User: The target is FlgN from Planctomycetota: MLAHEEQTLIEYTIQLKQQYESLSEIIETIEREPGRGVESINEQMKQIKQTEDLLRPLRQRYQDEHEQASGQIKVLTDETIDVVKSLMPKLAGLEKASVDSLRRLFPKIQGSVRAVQMQNAYRGNHHA
The starting minibinder is: NKKKKIKEVKEILKEALKILKEIFGEDNRYGIMLGLYIVLKKAGKDLDEDDKARIFYDVLFQN

Folding the sequences together gives this model.
């Protein structure tokens, strides 16, 4: 991997981490303006996907040349996953605070939950 | 075996993601994310928080 390609990978990884941090902040504010917060989440996740798509080939070449991530890229990747870990309790808070709003926005959510519960029951029967 | 459990939970979430996209449309990322979180909370209840965060990242944000 060329030195300028590694630097580009680092810069995009920093940008990606900042985009996940912004997503975490948007999720935190959604209780006040649920309709507006939804559009902001959708736009932010679109931007994250665009950055991930740019990173994917650079990340693949880095992995092909290294047995494991090292140095700054490992640190930044671990930090990005920590940001995702930190936003997940905010989703739990939103779920509790917005149960009726969530149900009205997503009338089929209960159908999706039931489908997964059926899958979990099937897997539970085959794990023993 | 933790590795086998993580793989199984990932497969559950990938299938749930397909269902959520069909129900809500790909542009309703908020609904997809909350639905997937609910699925992970139930399917991954025996996993620690670091494993759940990795799974959530891999399924929701890497696809």
């Amino acid at each position: 991997m060329l030195a300028h390609e590694e630097q580009t990978l680092i810069e995009y990884t920093i940008q990606l981490k900042q985009q996940y941090e912004s997503l975490s902040e948007i999720i935190e504010t959604i209780e006040r303006e649920p309709g507006r917060g939804v559009e902001s989440i959708n736009e932010q996740m679109k931007q994250i996907k665009q950055t991930e798509d740019l990173l994917r080939p650079l990340r693949q070449r880095y992995q092909d040349e290294h047995e494991q991530a090292s140095g700054q890229i490992k640190v930044l990747t671990d930090e990005t996953i920590d940001v995702v870990k930190s936003l997940m309790p905010k989703l739990a808070g939103l779920e509790k605070a917005s149960v009726d709003s969530l149900r009205r926005l997503f009338p089929k959510i209960q159908g999706s939950v039931r489908a997964v519960q059926m899958q979990n029951a099937y897997r539970g029967n085959h794990h023993a | 075996n933790k590795k086998k459990k993580i793989k199984e939970v990932k497969e559950i979430l990938k299938e749930a993601l397909k269902i959520l996209k069909e129900i809500f449309g790909e542009d309703n990322r908020y609904g997809i994310m909350l639905g997937l979180y609910i699925v992970l909370k139930k399917a991954g209840k025996d996993l620690d928080e670091d494993d759940k965060a990795r799974i959530f990242y891999d399924v929701l944000f890497q696809n």
Where do they meet?

Model: The structures and binding effects described here, however plausible, are predictions rather than measurements. Binder helices 2 and 3 cover a largely hydrophobic target surface that includes Tyr20, Met45, Val84, Met88 and Leu91, with charged Glu52, Lys85 and Glu95 nearby.

User: Imagine a binder that differs from the start only by Glu8→Gln/Phe56→Asp. How would its affinity compare?

Model: Predicted affinity is far lower. Binder Phe56 rests against target Met88 and Leu91, while Glu8 hardly reaches the target; the mutant has no reliably modelled binding position. A charge on that greasy patch is the likely problem, though this step does not separate the mutations.

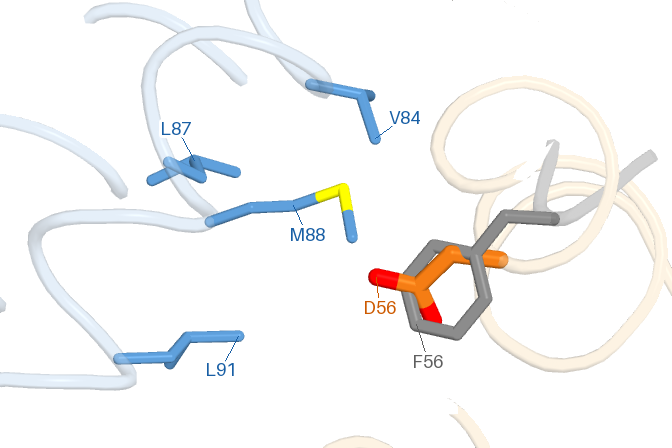
Phe56→Asp, with the old side chain gray, the new one orange, and target Val84, Leu87, Met88 and Leu91 blue. Here and below, any dashes link polar atoms that lie close in one sampled model; the text counts only contacts that most of the models share.

User: Give the expected outcome of Phe24→Gly/Arg29→Glu.

Model: Binding is expected to match the start. Binder position 24 has no lasting contact either way. Binder Glu29 keeps the backbone hydrogen bond to target Asn42 and adds a salt bridge to target Lys49, without net benefit, so the pair is dropped.

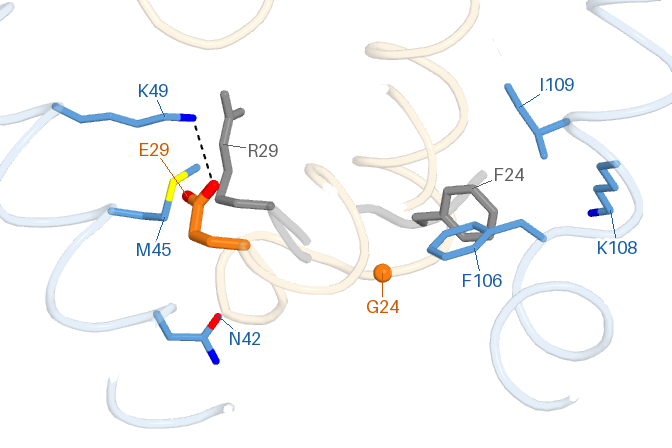
Phe24→Gly/Arg29→Glu, with target residues including Asn42, Met45, Lys49 and Phe106.

User: Does Lys52→Leu outperform the running best?

Model: No, it is predicted to be on par and is not kept. Either side chain only grazes target Met88, so added hydrophobicity probably has little to grip.

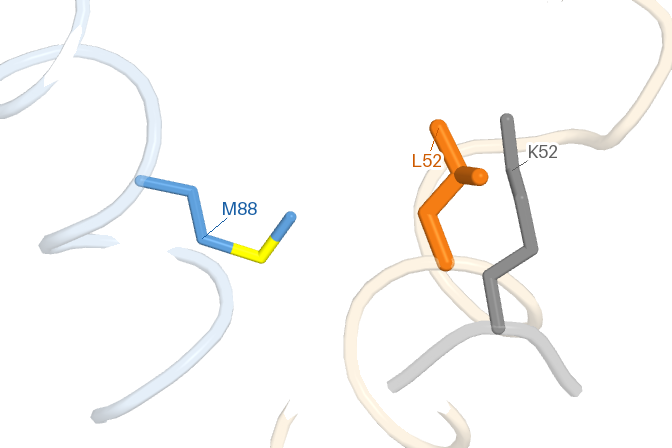
Lys52→Leu beside target Met88.

User: Suppose the only mutation is Ala53→Arg. How does affinity compare?

Model: It is computed to be far lower. Binder Ala53 sits against target Lys85. Arginine also reaches target Val84 and Met88, but binder Leu34, Tyr57 and Phe61 each lose some packing. A bulky, positive side chain here seems to unseat the binder, despite new contacts elsewhere.

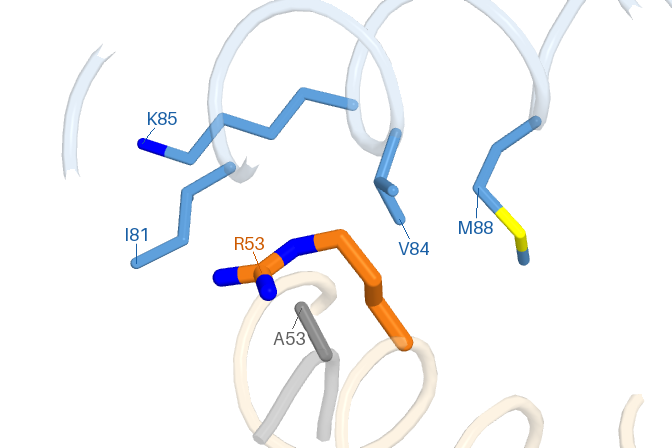
Ala53→Arg with target Ile81, Val84, Lys85 and Met88.

User: What is expected of Leu34→Met?

Model: Predicted binding improves, making this the running best. Methionine retains leucine's contacts with target Leu91, Leu94 and Leu102 and also reaches Glu95. Its longer, flexible chain may fit this surface better. Elsewhere, binder Phe24 meets target Leu102, and binder Arg54 forms a salt bridge with target Asp78.

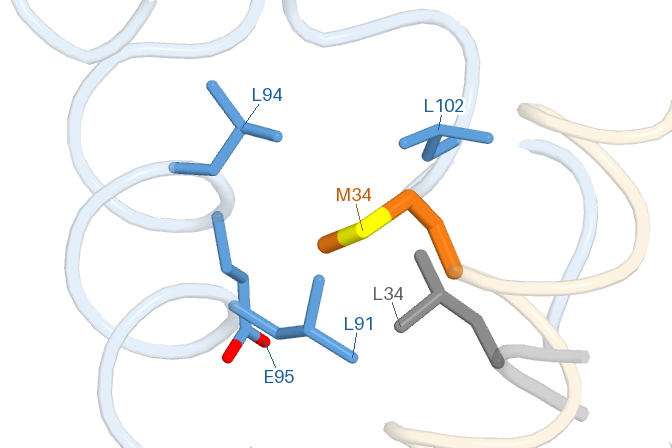
Leu34→Met with target Leu91, Leu94, Glu95 and Leu102.

User: Is it correct that adding Leu60→Tyr beats the running best?

Model: No, it is predicted to bind far worse. Both residues lie against target Met45, but binder Phe61 loses target Ile48, and binder Gln62 loses its hydrogen bond to target Glu52. The larger ring may displace the end of helix 3.

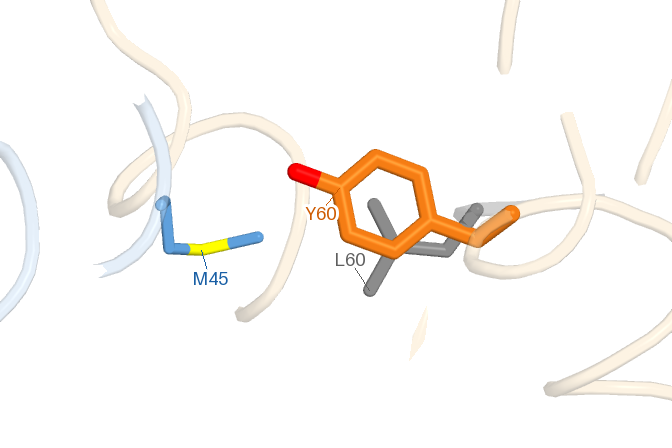
Leu60→Tyr beside target Met45.

User: Picture the running best with Tyr37→Phe/Lys42→Ile. Where does its affinity stand?

Model: Lower, by prediction. Binder Phe37 keeps target Leu91 and adds Met88 and Ala92. Binder Lys42 leans on target Phe106, whereas isoleucine only brushes target Val113 and Gln117. That lost contact may matter, but either mutation could be responsible.

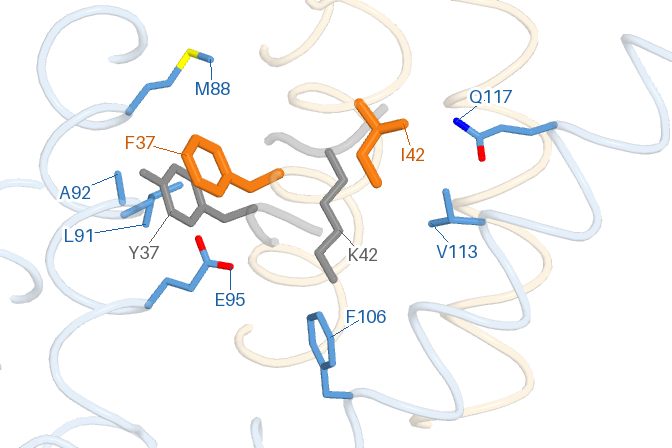
Tyr37→Phe/Lys42→Ile, with target residues including Met88, Leu91, Phe106 and Val113.

User: Report the expected outcome of Glu15→Lys.

Model: Expected binding is comparable, so the running best stands. This helix 1 position keeps target Val116 and loses Ser112. Tolerating a charge reversal suggests that its charge matters little.

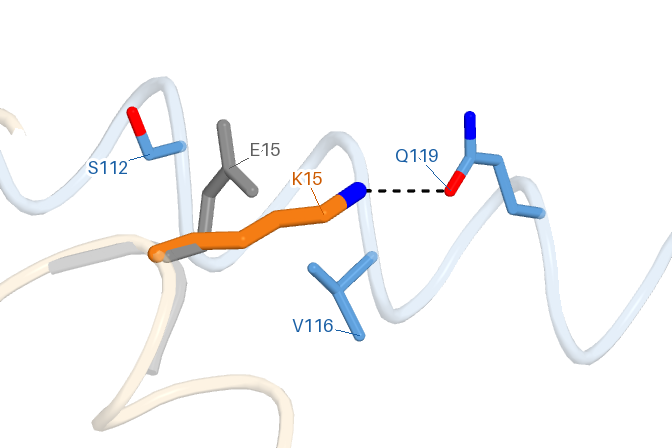
Glu15→Lys with target Ser112, Val116 and Gln119.

User: Does Tyr30→Lys bind better than the running best?

Model: No, it is modelled to bind worse. Lysine keeps the contacts with target Val38, Ile41 and Asn42, but trades packing against target Leu94 for a hydrogen bond to Ser98. That bond apparently cannot replace a broad ring among hydrophobic neighbours.

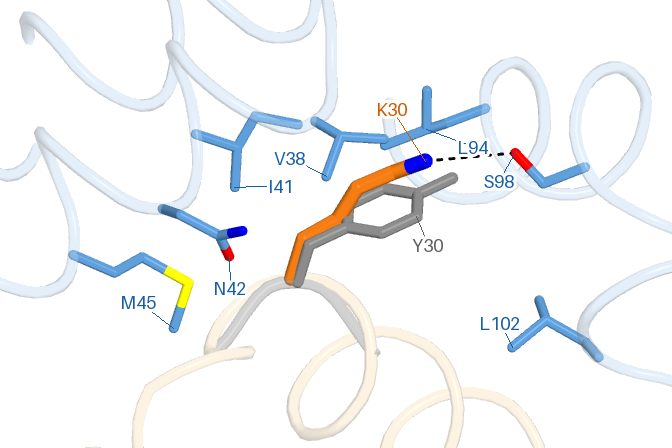
Tyr30→Lys, with target residues including Val38, Ile41, Leu94 and Ser98.

User: How would affinity compare with just Tyr57→Glu added?

Model: Predicted affinity falls. Glutamate still touches target Tyr20, Ile81 and Val84, and hydrogen bonds to Tyr20. However, tyrosine's hydrogen bond to target Glu52 gives way to two negative charges close together. Repulsion and the cost of partly burying a charge could both contribute.

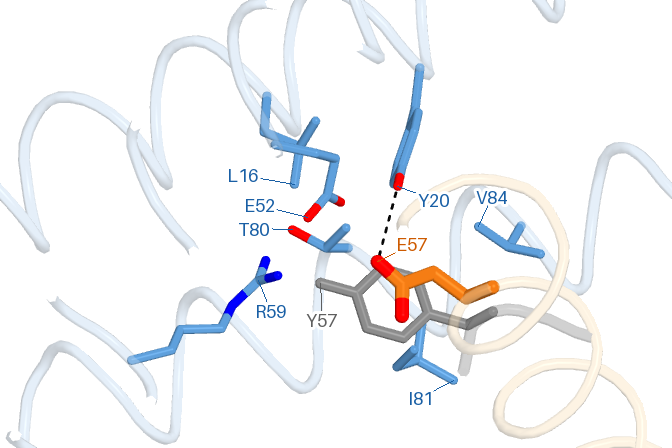
Tyr57→Glu, with target residues including Tyr20, Glu52, Ile81 and Val84.

User: What is the expected result of Phe24→Ile/Phe56→Gly?

Model: Computed binding is about the same, and neither mutation is kept. Binder Ile24 holds target Leu105 but loses Leu102. Binder Gly56 gives up the ring's packing against target Val84, Met88 and Leu91, while binder Leu60 picks up Met88. The ring thus looks dispensable in this pairing, suggesting that the earlier aspartate's charge matters more than the missing phenylalanine.

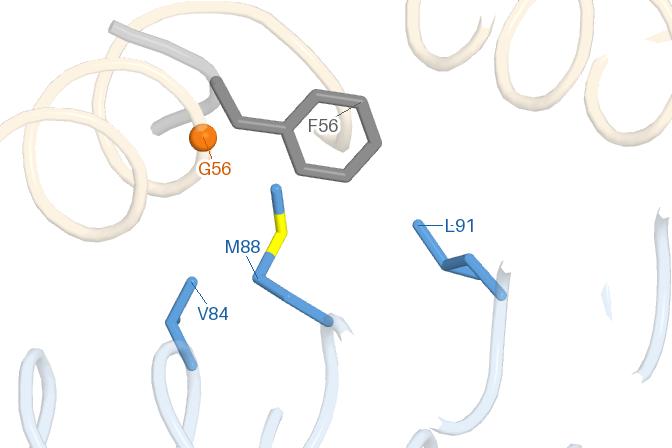
Phe56→Gly with target Val84, Met88 and Leu91.

User: Is Arg29→Ala an improvement on the running best?

Model: No, predicted binding is weaker. Alanine preserves the backbone hydrogen bond to target Asn42 and the contact with Met45, so local contacts do not explain the drop. Farther away, binder Phe61 loses target Val84, though that also happens in steps with unchanged outcomes.

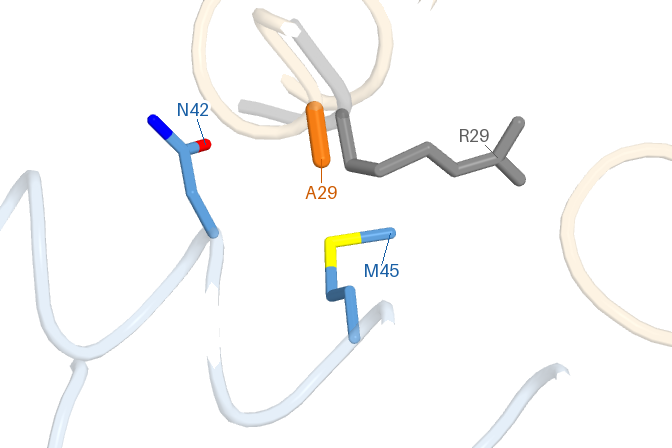
Arg29→Ala with target Asn42 and Met45.

User: Imagine Glu49→Arg/Lys52→Leu instead. How does affinity compare?

Model: It is predicted to be roughly unchanged, so the running best still carries only Leu34→Met. Binder Arg49 makes fuller contact with target Lys85 than glutamate does, while binder Leu52 again just skims target Met88. Both positions seem peripheral.

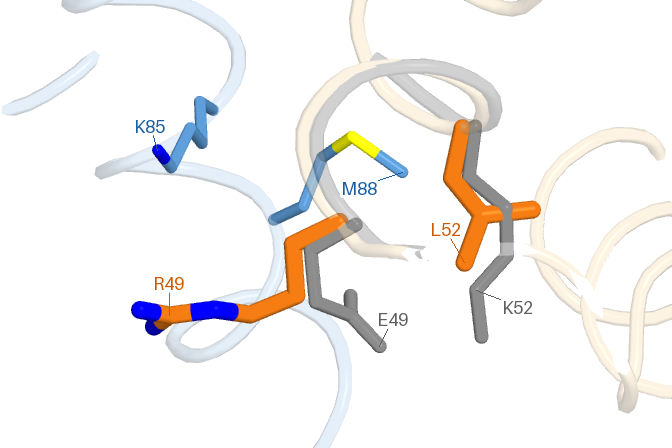
Glu49→Arg/Lys52→Leu with target Lys85 and Met88.

User: Give the expected outcome of Phe61→Arg.

Model: Binding is expected to improve, and this becomes the running best. Phenylalanine nestles among target Tyr20, Leu23, Met45, Ile48 and Val84. Arginine leaves that patch, forming a salt bridge with target Glu52 and a backbone hydrogen bond to target Arg56. These polar contacts seem to outweigh both the lost packing and the nearby positive charge of target Arg59.

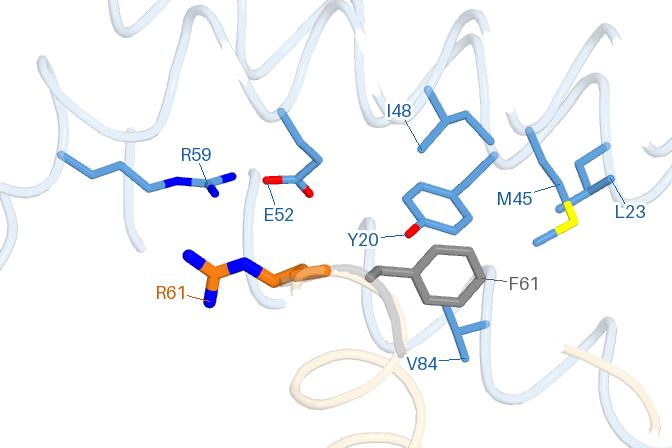
Phe61→Arg, with target residues including Tyr20, Met45, Glu52 and Arg59.

User: Does Tyr37→Phe/Asp50→Asn outperform that design?

Model: No, the two are on par in the predictions, and the pair is set aside. Either ring at binder position 37 covers target Met88, Leu91 and Ala92, so the hydroxyl looks optional. That points tentatively to Lys42→Ile in the earlier loss. Binder Asn50 replaces a salt bridge to target Lys85 with a hydrogen bond but removes a negative charge near target Asp82, effects that may cancel.

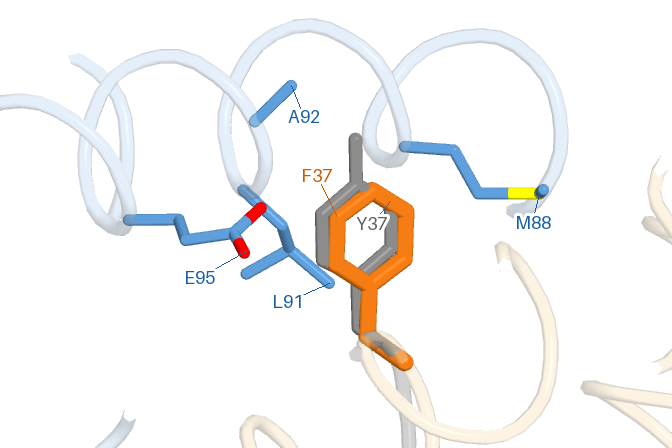
Tyr37→Phe with target Met88, Leu91, Ala92 and Glu95.

User: If the only difference is Glu26→Pro, what happens to affinity?

Model: Modelled affinity is comparable, and the running best stays. Neither residue makes persistent contact with the target in this comparison, and the binder loop apparently accommodates proline's restricted backbone.

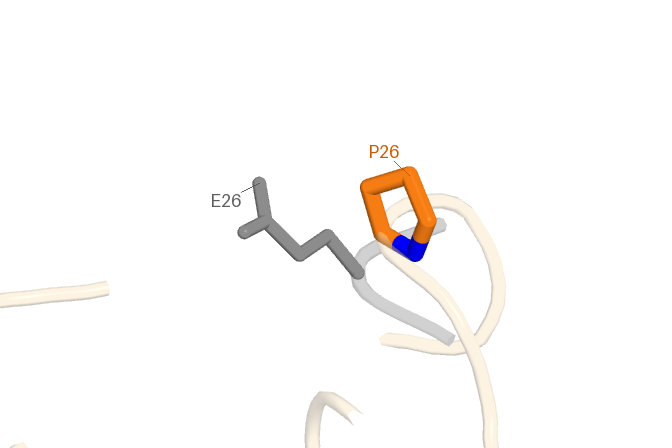
Glu26→Pro, with no target residue near enough to be drawn.

User: What outcome is expected for Arg29→Asn/Tyr57→Phe?

Model: Predicted binding improves, and both mutations are kept. Binder Asn29 retains the backbone hydrogen bond to target Asn42 and packing against Met45, but no longer touches target Lys46. Binder Phe57 gives up tyrosine's hydrogen bond, which in this background goes to target Arg59, and adds target Leu16 to its contacts with Tyr20, Thr80, Ile81 and Val84. A nonpolar ring may suit that pocket, and removing a positive charge near Lys46 may help, but neither mutation is tested alone.

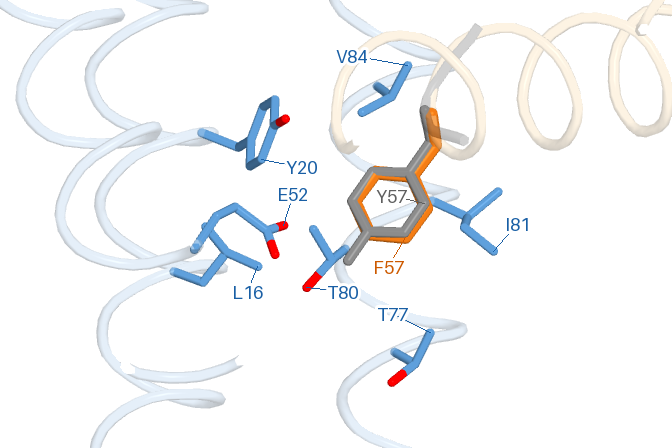
Tyr57→Phe, with target residues including Leu16, Tyr20, Ile81 and Val84.

User: Which design is best overall?

Model: The one carrying Arg29→Asn/Leu34→Met/Tyr57→Phe/Phe61→Arg, which is predicted to bind far better than the start and has a confidently modelled interface. Its sequence is: NKKKKIKEVKEILKEALKILKEIFGEDNNYGIMMGLYIVLKKAGKDLDEDDKARIFFDVLRQN

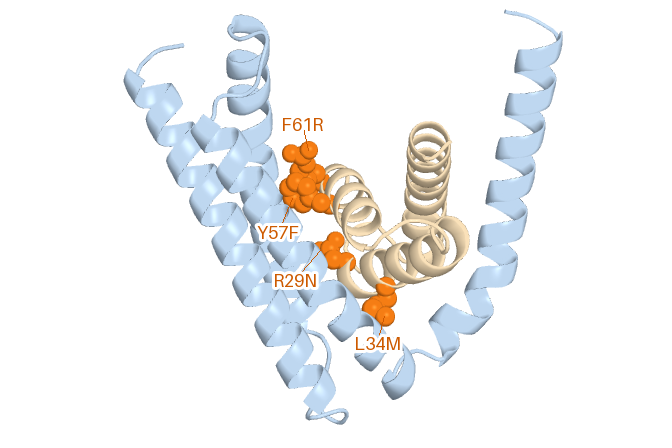
The final complex, with the target pale blue, the binder pale orange and side chains that differ from the start as orange spheres.

User: What does this target want from a binder?

Model: The predictions favor hydrophobic packing bordered by polar contacts. On binder helix 2, that means methionine at 34 against target Leu91, Leu94 and Leu102, tyrosine rather than lysine at 30, and an aromatic ring at 37. Position 29 bonds to target Asn42 in every variant tried there, yet designs with polar side chains fare better than the one with alanine.

On binder helix 3, they favor small alanine at 53, leucine over tyrosine at 60, and arginine at 61 near target Glu52. Binder position 57 suits an uncharged ring beside target Tyr20, Ile81 and Val84, with phenylalanine doing best when paired with binder Asn29.

They argue against extra bulk at binder positions 53 and 60, negative charge at 57 and probably 56, and possibly isoleucine at 42. The mutations tried at binder positions 15, 24, 26, 49, 50 and 52 bring little predicted change, though several are seen only in pairs.